A binder for this site must cover a surface of mixed chemistry, where acidic and basic side chains lie among histidines and small hydrophobic patches on strands and loops. Covering polar groups strips away their water, a cost that hydrogen bonds, salt bridges and close packing have to repay. The target is a kinase from Bacillales, or possibly one domain of it, and the binder is a 67-residue minibinder that meets it with two helices.

Target sequence: MNEAKTGYEIGSIVKMDYKTGVYVGEFMEQNGPRAVVKVLAVLKHPDQGDLHHPYDPDVPMFHERRALSYTEKALAPLRDIKLHTGEVPEYKASLERSLQAEIEMLDKLKRWAERGLDQLEGLRREYR

Starting binder: NEGLTARERHEAELERDKRRALRRAARTAKSEEDYRARARAVQRAYLYYLREYREEFEELERYLGLV

Folding the sequences together gives this model.
């Protein structure tokens, strides 16, 4: 007895993980283990760079990765799709907020990394 | 944007990324030989991701009944 792969009703408002971004969207249809979602808002802006080489600044192509556009359709596995409860944010505002949040997170990580590097450079001198 | 499909927009974005990577390689290469090596790596990465995008969008189009 296979667990039936269950989707949502067409028109349901869902949350979708897609290529490191997170979106609110409308469930359009399901074909097998994947479903089509129409994007309504951005909850998390996608990561930059090469998704096959995360956190590697030295990749040959460091992709400029845009969020999915308003009403763009994307195909995602059902396991990356969940019902969304709550408001559906307005797309442009959601895009701006999610971009700003991603910028702030990266700036914090950068400052953390700089401080860590400074400590290690000091230790390198001490270990001689 | 204007009249472009999602597929076309994403492919155009990838091509812009390739051009940007080539400009960076030109600025930072230590020699002509170094530039050529970096440019080949950029071209290989571009073709790899272009193939992935095309396969993904072809699958999406089949799901939507467009092909």
């Amino acid at each position: 007895m296979n667990e039936a792969k269950t989707g949502y009703e067409i028109g349901s408002i869902v949350k979708m993980d897609y290529k490191t971004g997170v979106y609110v969207g409308e469930f359009m249809e399901q074909n097998g283990p994947r479903a089509v979602v129409k994007v309504l808002a951005v909850l998390k802006h996608p990561d930059q760079g090469d998704l096959h080489h995360p956190y590697d600044p030295d990749v040959p192509m460091f992709h400029e990765r845009r969020a999915l556009s308003y009403t763009e359709k994307a195909l995602a596995p059902l396991r990356d799709i969940k019902l969304h409860t709550g408001e559906v944010p307005e797309y442009k505002a959601s895009l701006e907020r999610s971009l700003q949040a991603e910028i702030e997170m990266l700036d914090k990580l950068k400052r953390w990394a700089e401080r860590g590097l400074d400590q290690l450079e000091g230790l390198r001198r001490e270990y001689r | 944007n204007e009249g472009l499909t999602a597929r076309e927009r994403h492919e155009a974005e990838l091509e812009r990324d390739k051009r940007r990577a080539l400009r960076r390689a030109a600025r930072t290469a230590k020699s002509e030989e170094d530039y050529r090596a970096r440019a080949r790596a950029v071209q290989r990465a571009y073709l790899y991701y272009l193939r992935e995008y095309r396969e993904e969008f072809e699958e999406l189009e089949r799901y939507l009944g467009l092909v």

All structures and binding effects described here are computed predictions, not experimental measurements. Each round makes substitutions in the working design, the best binder so far, and is judged against it.

## Round 1

Together, A41V, E52D and E56R are predicted to weaken binding greatly. No reliable pose emerges, so only the old contacts offer clues. Binder Glu56 pairs with target Lys19, which arginine would probably repel, and a shorter Asp52 might no longer reach target His52. The starting binder remains the working design.

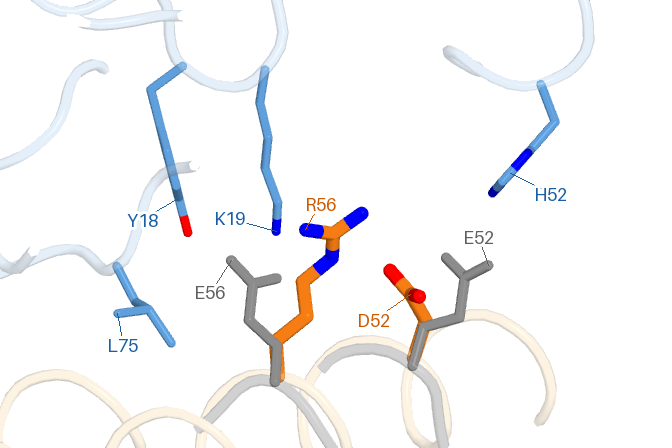
E56R and E52D near target Tyr18, Lys19 and His52, with old side chains gray, new ones orange and target residues blue. The close-ups each come from a single predicted structure, whose polar contacts are dashed; the description keeps to bonds found in a majority of the models.

## Round 2

R16P, L60V and Y63L leave predicted binding about the same and are not kept. Binder Leu63 retains packing on target Asn31 and Val36 but lacks tyrosine's hydrogen bond, while Val60 shifts to target Lys73, Ala74 and Leu75. Removing binder Arg16 from beside target Arg66 may offset some of the loss.

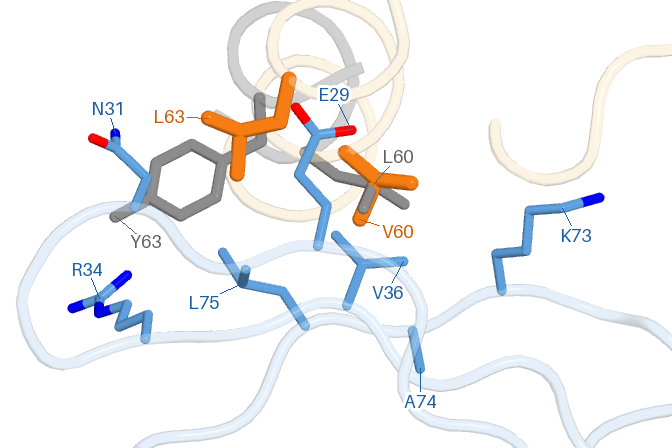
Y63L and L60V beside target Asn31, Val36 and Leu75.

## Round 3

H10S, D17K and E56L are expected to reduce affinity sharply, and the variant is dropped without a dependable pose. The replaced side chains all have polar partners on the target: Glu72 for binder His10, His63 and the Glu64 backbone for Asp17, and Tyr18 and Lys19 for Glu56. Their separate costs are unknown.

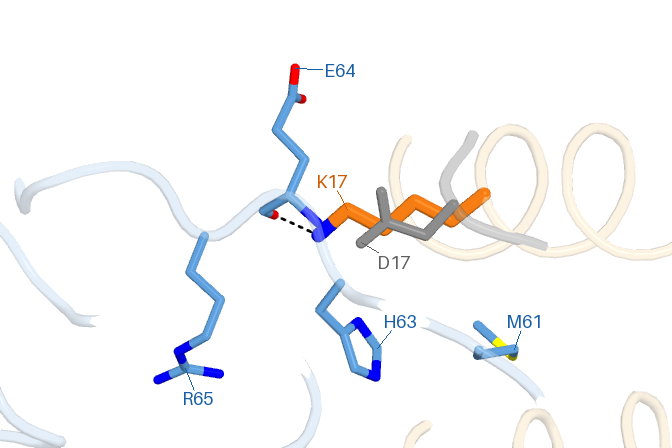
D17K near target Met61, His63 and Glu64.

## Round 4

With E13M, R16Y and Y49N, predicted binding is essentially unchanged, so the working design stays. Binder Met13 trades a salt bridge to target Arg66 for packing on Glu64 and Arg66. Binder Asn49 gives up target Asp50 and His52 but hydrogen-bonds to His63, suggesting that a smaller polar group can serve here.

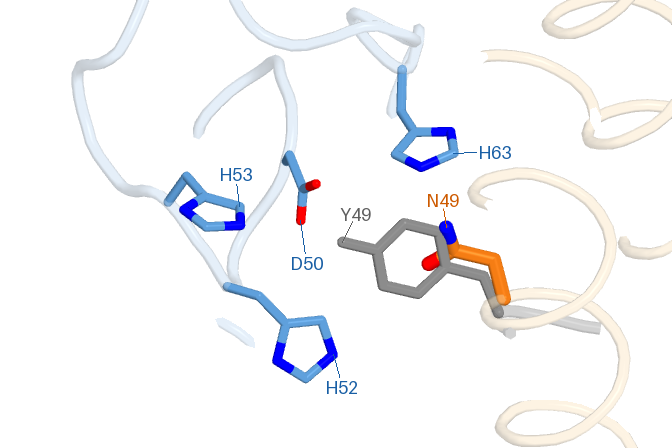
Y49N among target Asp50, His52 and His63.

## Round 5

A41D, E59Q and Y63H make little difference to expected affinity and are set aside. The new residues largely imitate the old: binder Asp41 still rests on target Pro60, Gln59 replaces a salt bridge to target Arg34 with a hydrogen bond, and binder His63 preserves the bond to the target's Asn31 backbone.

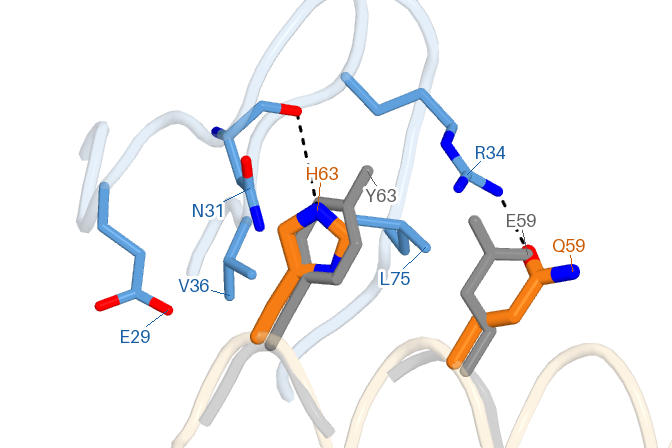
Y63H and E59Q beside target Asn31, Arg34 and Leu75.

## Round 6

E13Y is predicted to strengthen binding and enters the working design. On the binder's first helix, Tyr13 forfeits the salt bridge to target Arg66 but still packs against it, and nearby binder Asp17 gains contact with target Met61. An aromatic ring may suit arginine's broad, flat end better than an exposed charge pair does.

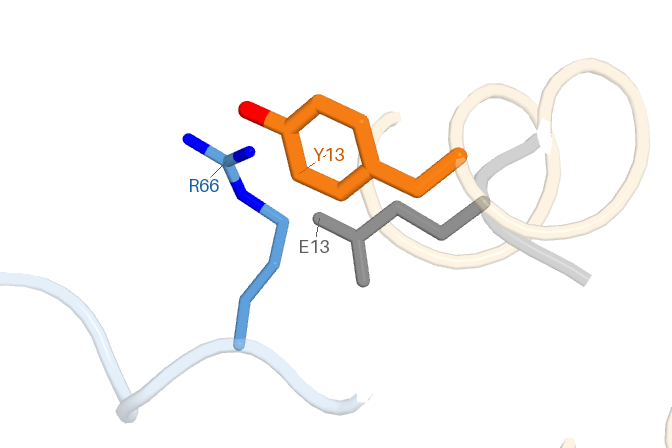
E13Y next to target Arg66.

## Round 7

L47Q has no appreciable effect on predicted binding and is not adopted. Neither leucine nor glutamine at this second-helix position touches the target consistently, which probably explains why polarity matters little.

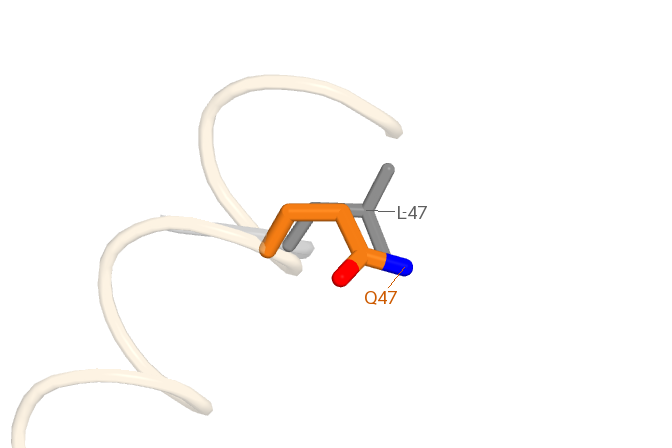
L47Q, with no target residue close enough to be drawn.

## Round 8

Predicted binding is far weaker with D17N, R20N and Y49M, which yield no trustworthy pose and are discarded. Asparagine cannot reproduce binder Arg20's salt bridge to target Glu64, and methionine lacks the hydroxyl that binder Tyr49 can offer target Asp50. Either loss, or the change at position 17, could contribute.

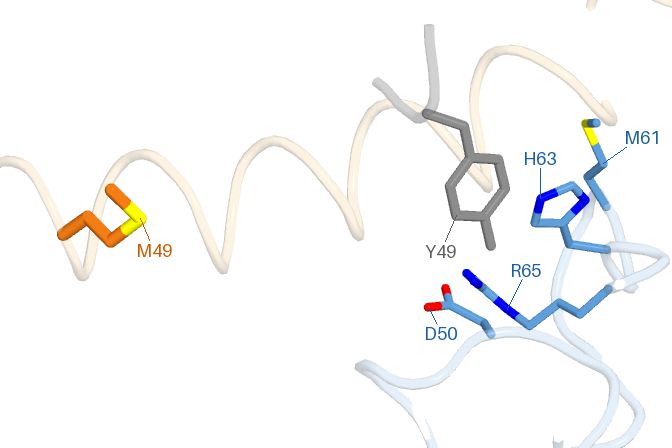
Y49M, overlaid on the earlier design's pose, near target Asp50, Met61 and His63.

## Round 9

H10S, D17S and Y63I are expected to enhance affinity, and all three are carried forward. Binder Ser10 hydrogen-bonds to target Arg66, whereas histidine bonded to Glu72, and the backbone of binder Ala6 now engages Arg66 too. Ser17 keeps the bond to the target's Glu64 backbone without bringing an acid near that glutamate. Binder Ile63 packs on target Asn31 and Leu75 with no hydrogen bond. The gain belongs to the set, although it shows that H10S need not be harmful, despite round 3.

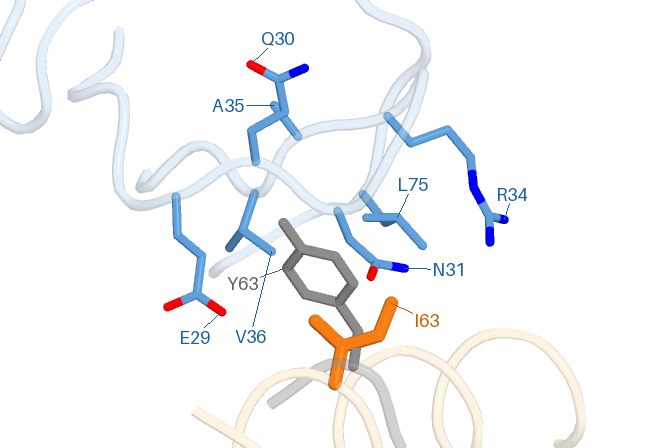
Y63I beside target Asn31, Val36 and Leu75.

## Round 10

The combination of A6L, L14E and R16Q is predicted to weaken binding substantially and is rejected. Binder positions 6 and 10 both lose their hydrogen bonds to target Arg66. Binder Glu14 bonds to target His63 but abandons Met61, and Gln16 lacks the salt bridge Arg16 has by now formed with target Glu64. New contacts on the second helix apparently fail to compensate.

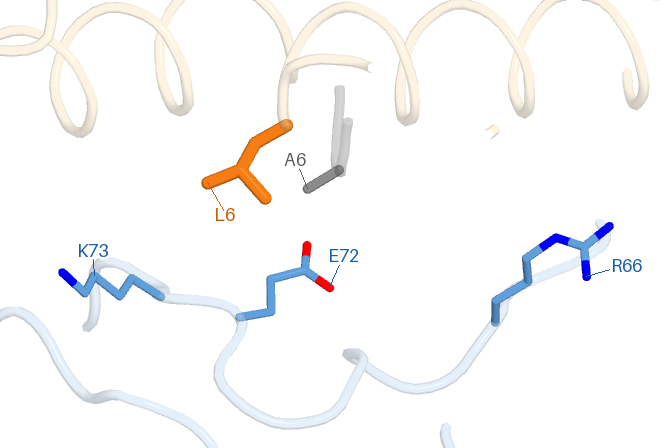
A6L near target Arg66, Glu72 and Lys73.

## Round 11

Predicted binding is stronger with A6P, A45V and Y48I, which join the working design. Binder Pro6 keeps the backbone bond to target Arg66 and the packing on Glu72, and may steady the start of its helix. Binder Val45 extends alanine's contact with target Met61 to Pro60, while Ile48 only grazes target His52. Better hydrophobic coverage is a plausible explanation, but no substitution is tested alone.

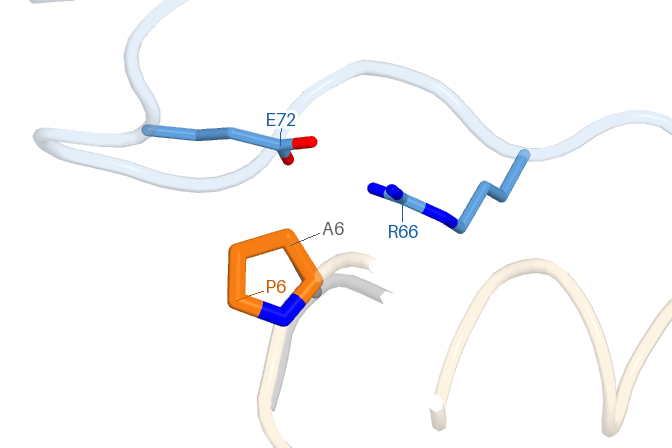
A6P beside target Arg66 and Glu72.

## Round 12

Expected affinity holds steady with K18R, which is left out. Both side chains are long and positive, and both merely brush target Met61, so the interface sees little change.

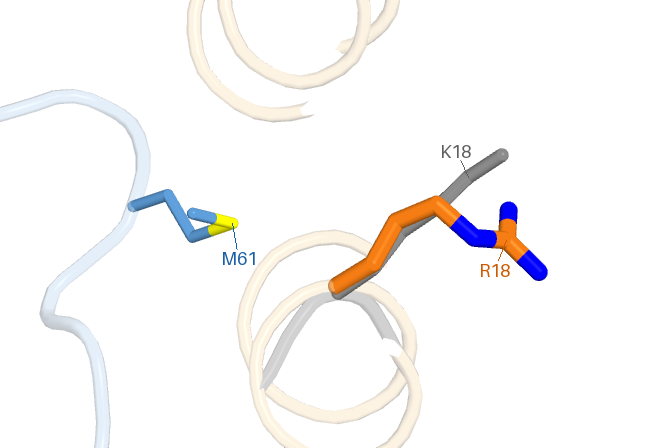
K18R near target Met61.

## Round 13

P6G, A41V and Y49L are expected to reduce affinity severely; no convincing pose is found, and none is retained. Glycine may loosen the first helix, and leucine cannot replace binder Tyr49's hydrogen bonds to target Asp50 and the Leu51 backbone. A41V also features in round 1, but is never isolated.

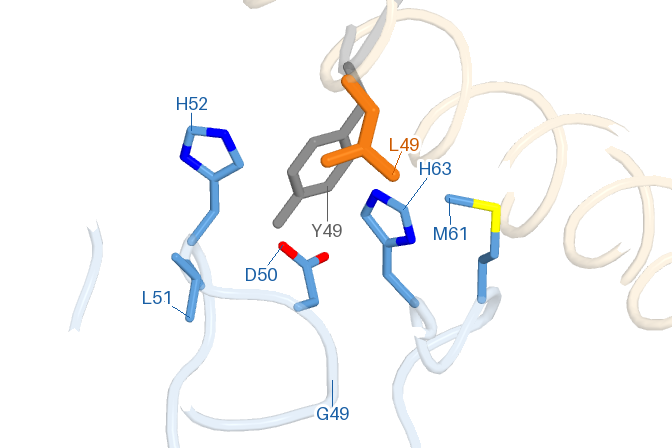
Y49L, overlaid on the earlier design's pose, near target Asp50, Leu51, His52 and His63.

## Round 14

A21V is predicted to weaken binding, so alanine stays. Valine still packs on target Met61, but binder Leu14 loses that residue and binder Val42 loses target Pro60. The branched side chain probably crowds a snug spot and displaces the surrounding packing.

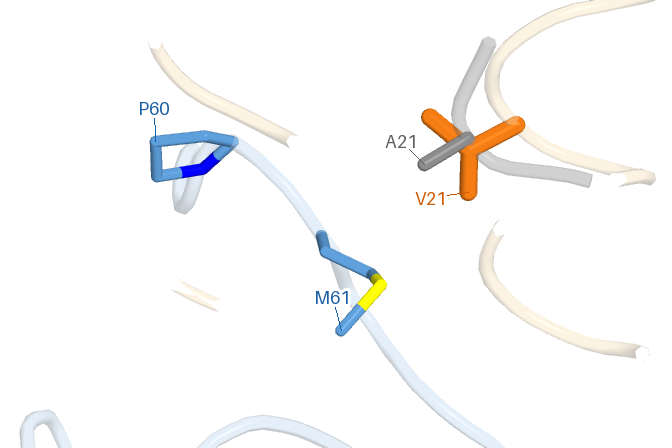
A21V against target Pro60 and Met61.

## Round 15

With P6I, R9W and E56N, predicted binding is much weaker, and the working design stands. Binder Ile6 loses the backbone bond to target Arg66, as leucine does in round 10. Trp9 and Asn56 find no stable partners, giving up packing on target Arg66 and the polar links to target Tyr18 and Lys19, respectively.

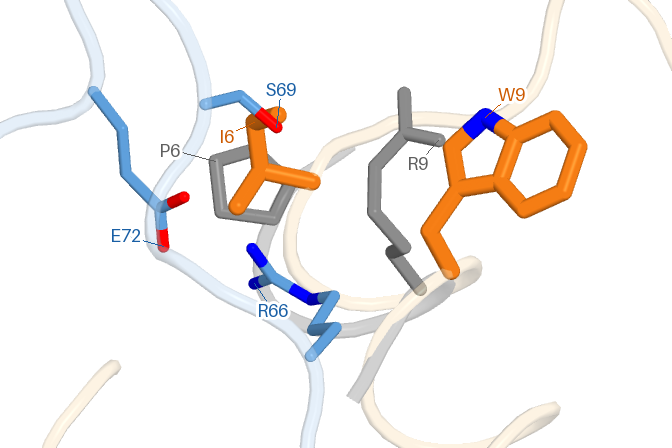
P6I and R9W near target Arg66, Ser69 and Glu72.

## Round 16

Y13E, R54G and I63L are expected to reduce affinity and are not taken up. Binder Glu13 bonds to the backbone of target Arg65 and Arg66, yet binder Pro6 and Ser10 lose their bonds to Arg66. This agrees with the preference for tyrosine in round 6, though Gly54, away from the interface, could also destabilize its helix. Binder Leu63 keeps isoleucine's partners.

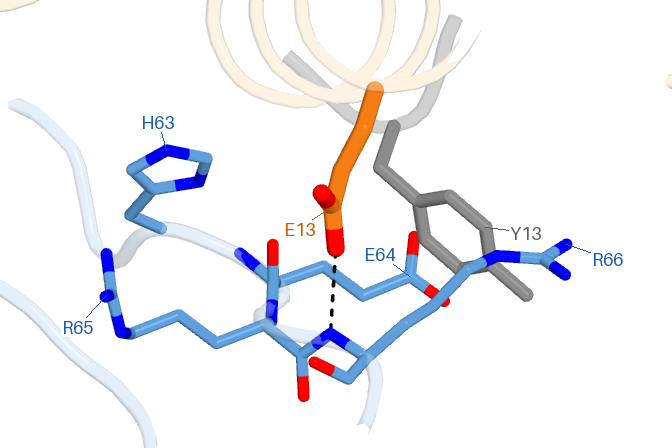
Y13E beside target His63, Glu64, Arg65 and Arg66.

## Round 17

E59K leaves predicted binding roughly level and is not kept. A salt bridge to target Arg34 becomes a meeting of like charges, while packing on target Leu75 persists. As round 5 also suggests, this charge pair seems to contribute little.

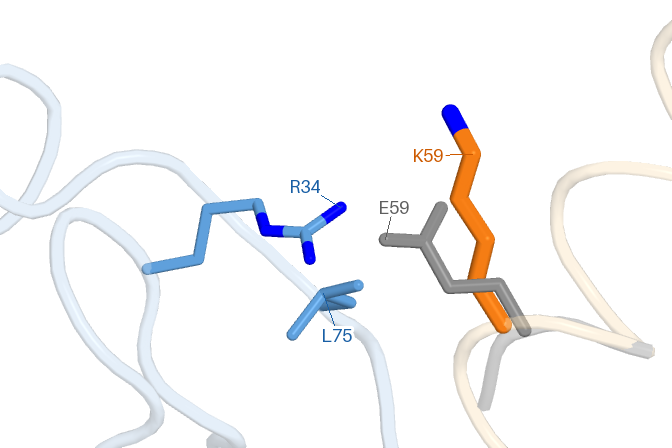
E59K near target Arg34 and Leu75.

## What the predictions favor

The best design overall comes from round 11 and carries A6P, H10S, E13Y, D17S, A45V, Y48I and Y63I. Its modelled interface is confident, and its predicted binding is far stronger than that of the starting binder.

Final binder: NEGLTPRERSEAYLERSKRRALRRAARTAKSEEDYRARARAVQRVYLIYLREYREEFEELERILGLV

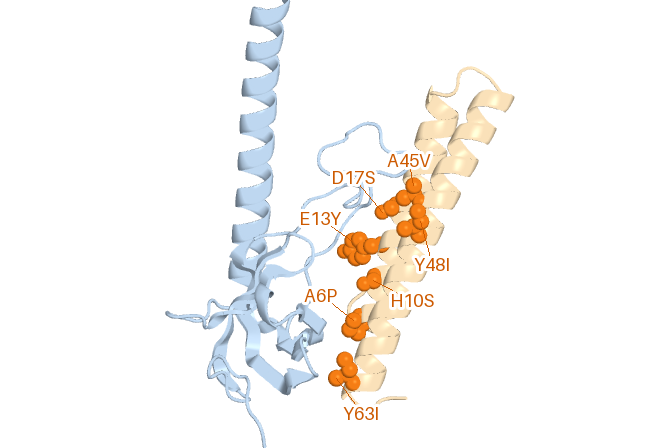
The final complex, with the target pale blue, the binder pale orange and side chains that differ from the start as orange spheres.

On the first helix, the predictions favor surrounding target Arg66 with a compact residue at binder position 6, serine at 10 and tyrosine at 13; only tyrosine's benefit is shown in isolation. Target His63 and Glu64 are well served by a small, neutral hydrogen-bonding residue at binder position 17, with Arg16 and Arg20 supplying countercharge. Target Pro60 and Met61 appear to want closely fitted hydrophobic groups, including binder Leu14, Ala21 and Val45.

On the second helix, the predictions favor a hydrogen-bonding side chain at 49, glutamate at 56 facing target Tyr18 and Lys19, and hydrophobic packing from 60, 63 and 64 on the target's strands. Binder positions 18, 47 and 59 tolerate the changes tried.

The clearest thing to avoid is extra bulk at binder position 21. Leucine or isoleucine at 6, purely hydrophobic residues at 49 and loss of the acid at 56 also accompany much weaker predicted binding, though always alongside other substitutions.